Changing a minibinder against a DUF3887 protein

The starting design is a 63-residue minibinder that lays two helices against a DUF3887 domain-containing protein from Adhaeribacter. Every structure and outcome here comes from computation, not from an experiment.

Target sequence: MKRLFFVFALVLFTQVWSLASNPLSSSLPNIPAERGTATVNELANVVFTAVQANDFEQLPLYVPTDTELATLKKQASEDMLAVLEGLTSEAITSSLKESFETVIREGISKTLNLTELTLADVRTGTNSAKNKAMIPVTATLSTRTNQSFPLRFEALKINGRYFLFQRMAWQSAN

Starting binder: SLSPSEIKALKKMLYKMLMPIFQKFFDAVDENPGFSPEEKEEIKKAFAKIIIELVDEVNGIGQ

This is the structural model for those sequences.
Amino acid sequence: MKRLFFVFALVLFTQVWSLASNPLSSSLPNIPAERGTATVNELANVVFTAVQANDFEQLPLYVPTDTELATLKKQASEDMLAVLEGLTSEAITSSLKESFETVIREGISKTLNLTELTLADVRTGTNSAKNKAMIPVTATLSTRTNQSFPLRFEALKINGRYFLFQRMAWQSAN
Amino acid sequence: SLSPSEIKALKKMLYKMLMPIFQKFFDAVDENPGFSPEEKEEIKKAFAKIIIELVDEVNGIGQ
């Protein structure tokens, strides 16, 4: 009950949205973007932007479709096939959403202003010889005071393009 | 009634308003010489929990 009153009070203090501030776009036909990103750095910037804005809806476009997963499975090692077995695009998206929400909550618990963060560095980890299509990524986010908060996720390489897998997390300090 | 795009814009606006308030409160706690470092952490953790609940409520708008 108290939480609903806080949300209601916040809505009232916004000077009650002007509907004119929410324009509907009905312009040119949407041209589908090329699937995935060209680089891991670009993918890390997509993840960072979604976290900074608390906007998970920017990420599902970068999750592989079931068709793209099937393509990856044709090339996959036995160990990679075991990881991918039974996974659908929907299951990956759901797992990614859960971990994204945890990242947001843990960021706030660390007293971070997520909106002020910048993307300071992107590093890739070493692929295992068995899973060359799965690339561990560390996106280091920084505050205005230059405190660093590494965010980990995994990139899937499919036909030379990079996609999100099922998990992201703040890197443990120790 | 609000469209899905209008609900999304509302959520972004509320989140953008909430984060500066969060930051100002944490700065005020850190700048208060009347609190020990341990008290500052306790107050910030308690407030962070409230902010997490508000963020969860904002994310639930239109559910």

The binder's first helix runs from target A53, N54 and D55 across to T111, N113 and T115. Its second rests on target I108 and reaches R105 and N54. Salt bridges join binder K12 to target D55 and binder D56 to target R105. Each trial changes the parent, meaning the best design so far, and changed residues are always the binder's.

What do M13F and Q23T do together? In the first helix, M13 has no stable contact and Q23 lies against target N113. Predicted binding is reduced, and the variant cannot be placed reliably. The bulkier ring or the shorter polar side chain could be responsible.

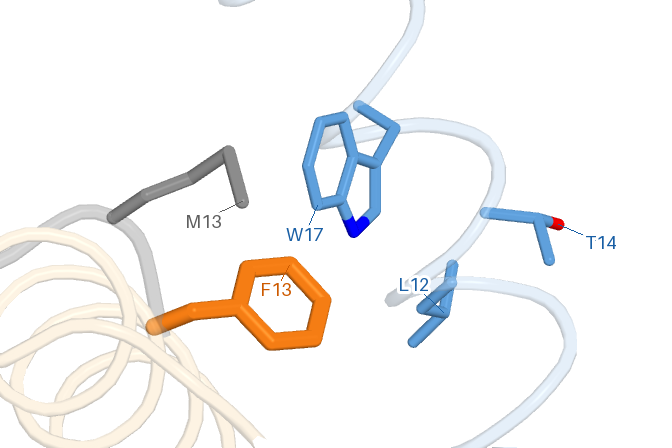
M13F near target L12, T14 and W17, with the old side chain gray, the new one orange and target residues blue. Here and below, any dashes link polar atoms that lie close in one sampled model; a bond that most other predictions lack is treated as absent in the text.

How does the design respond to K8Q with K12A? K8 grazes target D55 and E57, while K12 forms the salt bridge to D55. The predicted effect is negative, with no dependable pose. Removing two positive charges beside an acidic patch is the likely cost.

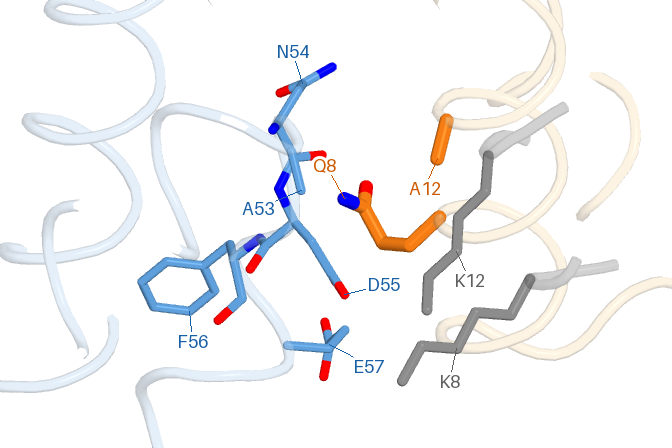
K8Q and K12A near target D55 and E57.

What about M19L alone? M19, midway along the first helix, sits against target T115. Predicted binding is sharply reduced, and the binder finds no settled position. Leucine is similarly hydrophobic, so methionine's reach and flexibility may be what matter.

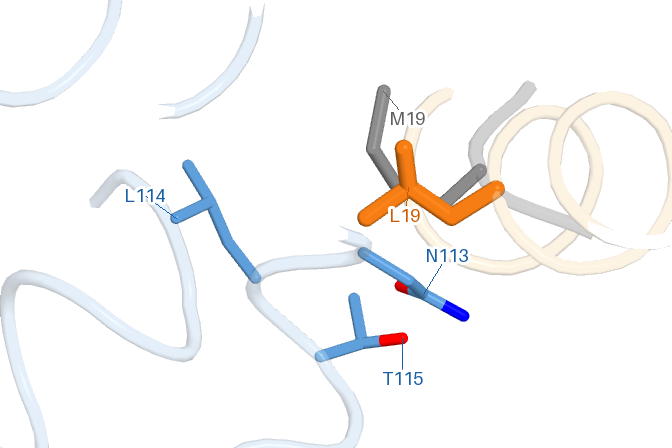
M19L near target N113, L114 and T115.

What happens with A9M and L54D, one in each helix? Neither old residue touches the target consistently. The pair is predicted to be very harmful, leaving the pose uncertain. The parent's contacts do not explain this, though a charge replacing leucine could disturb hydrophobic packing.

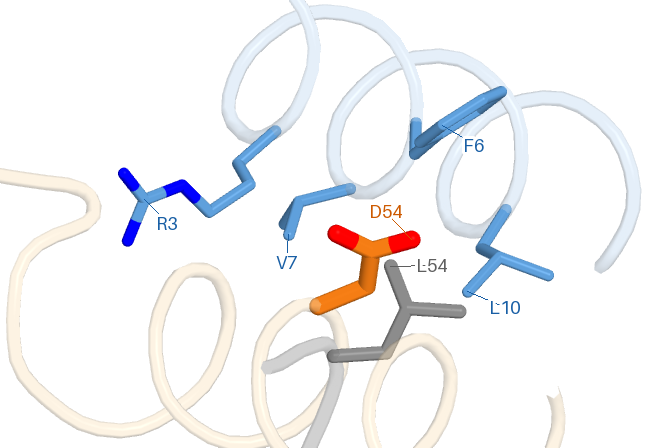
L54D near target F6, V7 and L10.

How does Y15R fare? The ring of Y15, in the first helix, rests on target A53, N54 and T115. Predicted binding is essentially unchanged, so the parent stays. In a shifted pose, R15 touches only N54, and binder F22 leaves target T111. Binder M19 gains target N54 and L114, and binder Q23 hydrogen-bonds to T115, perhaps offsetting the losses.

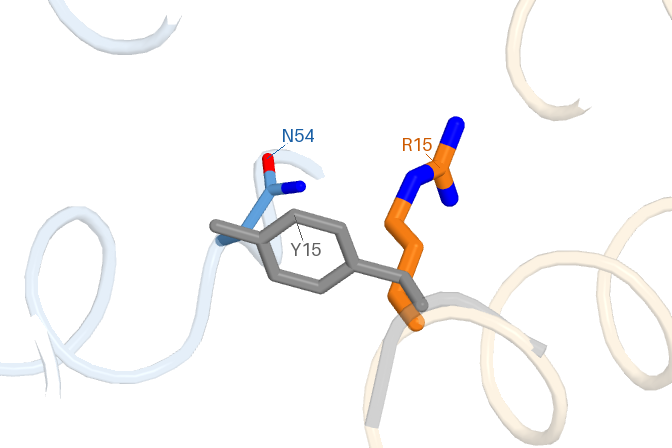
Y15R beside target N54.

What follows from M13W with M19Q? M13 lacks a regular partner, and M19 contacts target T115. The predicted effect is strongly negative, and no trustworthy pose emerges. Glutamine is about as long as methionine but polar, which may spoil the packing, although the large tryptophan could also contribute.

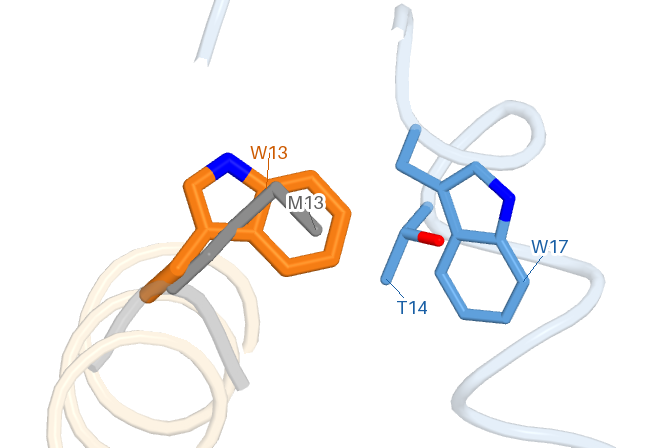
M13W near target T14 and W17.

What if F22Q accompanies N59D? F22, in the first helix, leans on target T111, and N59, in the second, hydrogen-bonds to target N54. Predicted binding is greatly reduced, without a reliable pose. Aspartate cannot donate a hydrogen bond as asparagine does, but this pair cannot separate that from losing the ring.

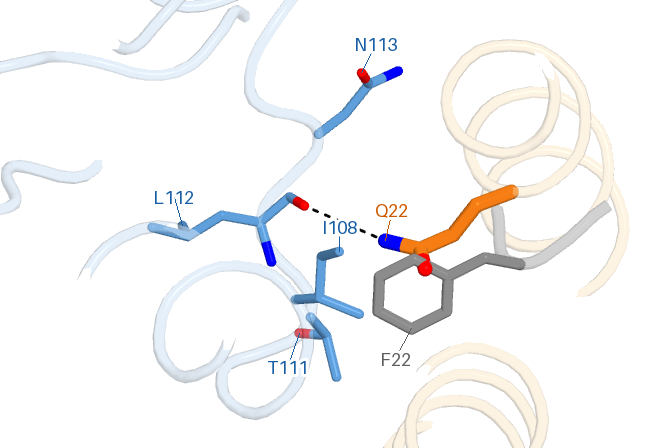
F22Q near target I108, T111, L112 and N113.

Do L14T and E53D matter? Neither L14 in the first helix nor E53 in the second keeps a target contact. Together they are predicted to be very harmful, and the binder's placement becomes unclear. No lost contact accounts for it, but both replacements are poorer helix formers.

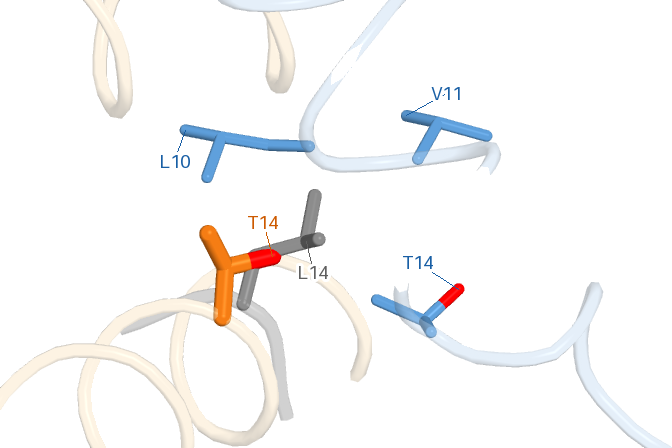
L14T near target L10, V11 and T14.

What comes of combining Y15R and F22Q? Y15 covers target A53, N54 and T115, and F22 meets T111. Predicted binding is improved, and this becomes the parent. The pose shifts, with R15, M19 and Q23 making the contacts seen with Y15R alone, while Q22 hydrogen-bonds to target N113 and the backbone of L112. Since Y15R alone was neutral, glutamine appears useful in its company, probably by satisfying the loop's polar groups. The earlier loss with F22Q may reflect N59D or the absence of R15.

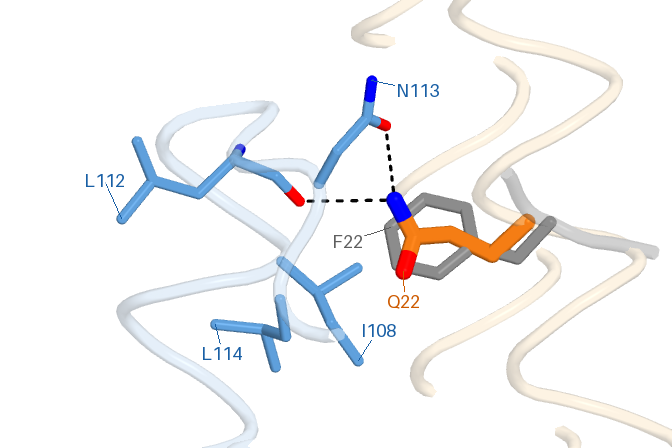
F22Q beside target I108, L112, N113 and L114.

How does M19L behave in this parent? M19 now nestles against target N54 and L114. The predicted effect is negative, with no clear pose. Branched leucine seems a poor substitute in this setting too.

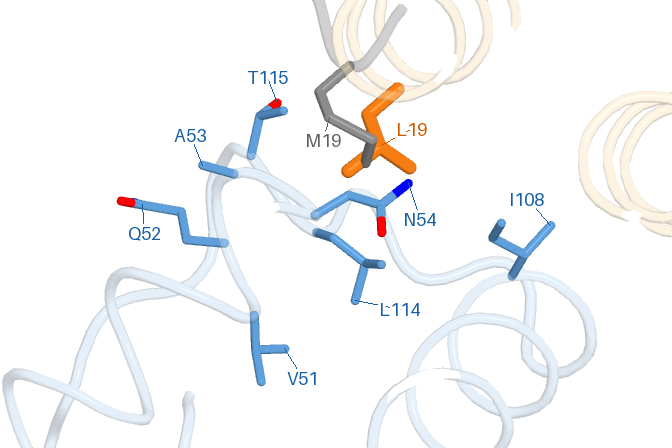
M19L near target N54, I108, L114 and T115.

What does F26N do? F26, late in the first helix, lies across target T111, L112 and N113. The change is predicted to be harmless, but brings no clear gain and is not kept. N26 hydrogen-bonds to N113, while binder D27 loses its bond there, and binder Q22 moves from the backbone of target L112 to that of I108. The exchanges may roughly cancel.

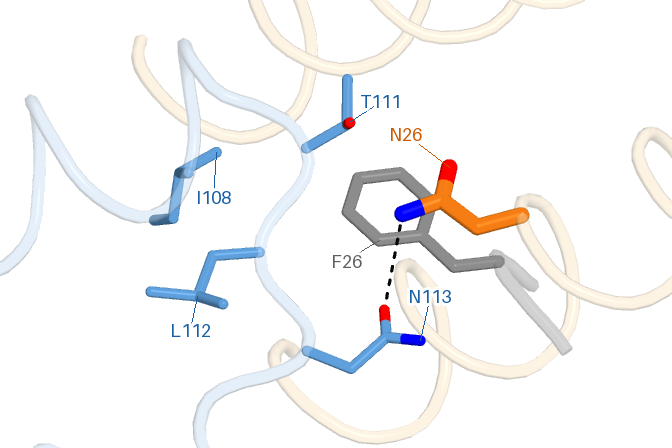
F26N beside target T111, L112 and N113.

And Q23D with F26Y? Q23 touches target N113 and hydrogen-bonds to T115 and E116, while F26 covers the loop from T111 to N113. Predicted binding is heavily reduced, and the pose is unresolved. Aspartate could be repelled by E116, though tyrosine's added hydroxyl may also fit badly.

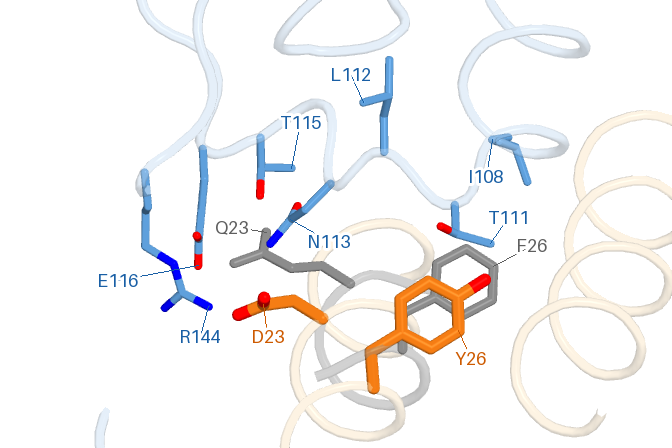
Q23D and F26Y near target T111, N113, T115 and E116.

What is the effect of M19T? The methionine contacts target N54 and L114. The change is predicted to be harmful, and no firm placement results. Threonine is probably too short and polar to fill the same space.

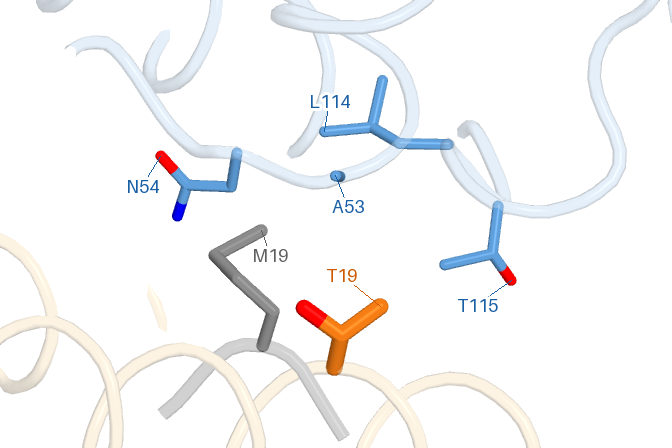
M19T near target N54, L114 and T115.

How do K12R and I52L fare together? K12 pairs with target D55, and I52, in the second helix, rests on target R105, I108 and S109. The predicted effect is positive, and both are carried forward. R12 keeps the salt bridge and adds contact with E57, while L52 keeps the same partners. As the pose shifts, binder K16 reaches target D55, and binder R15 trades packing on N54 for a backbone hydrogen bond. Binder K8 and D27 lose contacts with target E57 and N113, respectively. Arginine's reach or leucine's shape could explain the gain.

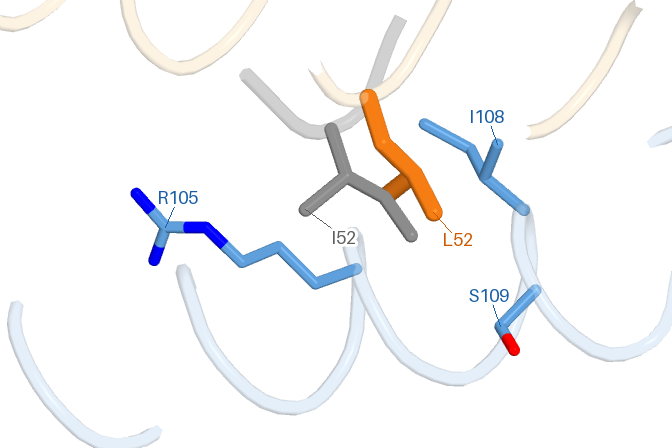
I52L beside target R105, I108 and S109.

What about K45I and L52Y in the second helix? K45 only brushes target T111, whereas L52 sits on R105, I108 and S109. Predicted binding is much reduced, with no credible pose. Tyrosine may crowd a site that accommodates isoleucine and leucine, but K45I could share the blame.

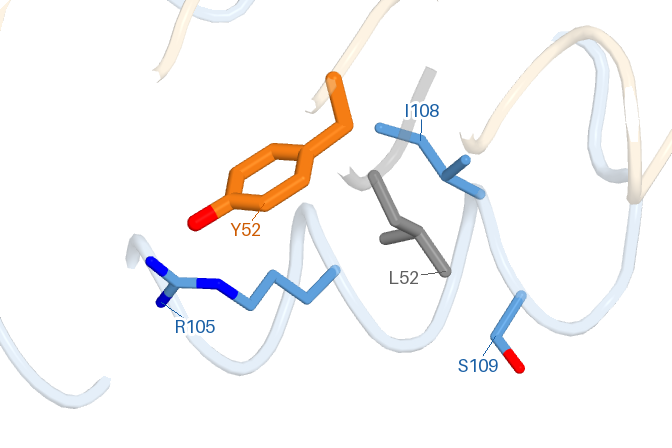
L52Y near target R105, I108 and S109.

What happens with M19S and K44S? M19 now touches target N54, I108, L114 and T115, and K44, in the second helix, meets T111. The predicted effect is strongly negative, and the binder has no definite placement. Serine at 19 probably leaves a gap, although shortening K44 may add to the loss.

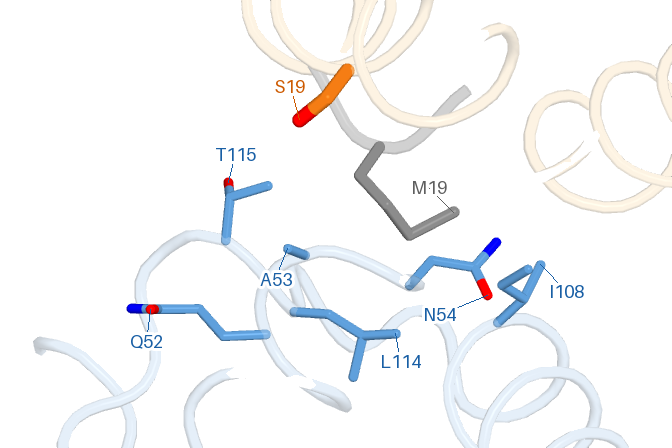
M19S near target N54, I108, L114 and T115.

How does V55L compare with the parent? V55, in the second helix, makes only glancing contact with target R105 and I108. The change is predicted to be helpful and is kept. L55 also reaches target N54 and I104, though all its contacts are light. The pose shifts, bringing binder M17 and I21 onto target Q15 and V11 and taking binder M19 off I108. Leucine's extra reach and better helix-forming tendency are plausible reasons.

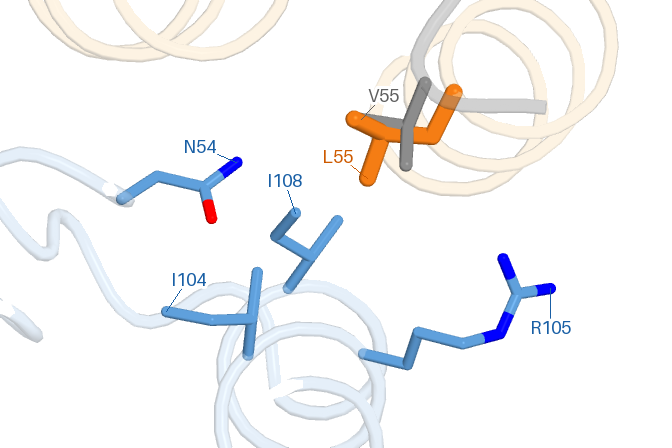
V55L beside target N54, I104, R105 and I108.

What do R12L and K16L do? Both old residues form salt bridges with target D55, and R12 also touches E57. They are predicted to be very harmful, leaving no convincing pose. As with the earlier pair of lysines, removing positive charge here probably deprives the acidic patch of partners.

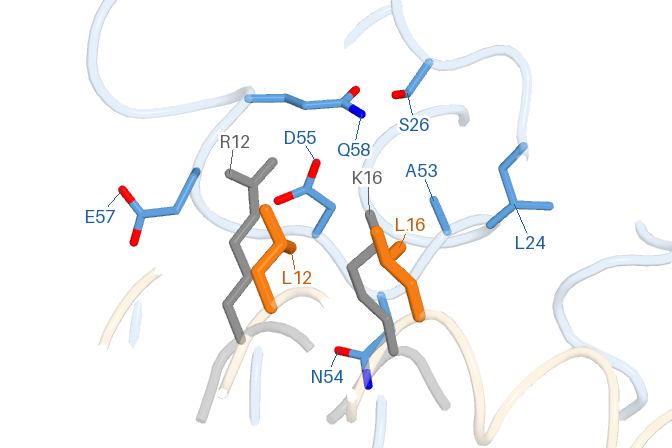
R12L and K16L near target D55, E57 and Q58.

What results from Q23T with F26N? Q23 lies against target N113 and T115, and F26 against T111. Predicted binding is improved, and both changes stay. T23 hydrogen-bonds to T115 and touches N113 and E116, while N26 bonds to N113 and the backbone of T111. In the shifted pose, binder Q22 switches its backbone partner from target L112 to I108, and binder M19 regains I108. Binder M17 and I21 lose their recent contacts, and binder L10 meets target F13. Small polar residues seem to suit this loop, but neither change earns sole credit: F26N was neutral in an earlier parent, and Q23T lost ground alongside M13F.

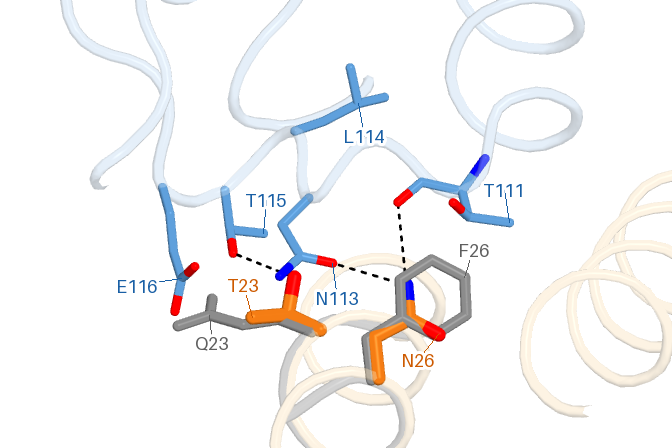
Q23T and F26N beside target T111, N113, T115 and E116.

This design is the overall best, carrying K12R, Y15R, F22Q, Q23T, F26N, I52L and V55L. Its predicted binding is greatly improved over the start, and its interface is modelled with confidence.

Final binder: SLSPSEIKALKRMLRKMLMPIQTKFNDAVDENPGFSPEEKEEIKKAFAKIILELLDEVNGIGQ

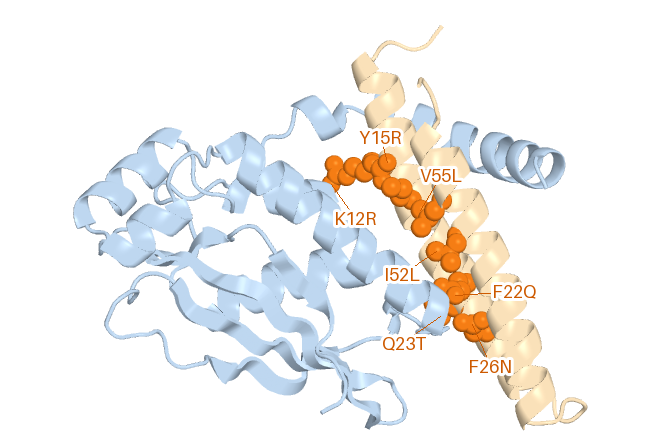
The whole final complex, with the target pale blue, the binder pale orange and side chains that differ from the start as orange spheres.

The predictions favor positive side chains at binder positions 8, 12 and 16, facing target D55 and E57, and an acidic D56 opposite target R105. They favor methionine at 19, against target N54 and I108, since every variant replacing it fared worse. Along the target stretch from I108 to E116, they favor neutral hydrogen-bonding residues, namely Q22 (in the company of R15), T23 and N26.

On the second helix, the predictions favor aliphatic side chains around target I108, with A48, I51 and L52 against it and leucine at 55. Binder L10, M13, L14 and L54 also meet the target's hydrophobic N-terminal helix, though contacts there vary between poses. On the evidence of paired changes, it seems best to avoid stripping the basic patch, placing an acid at 23, 54 or 59, or adding bulky rings at 13 or 52.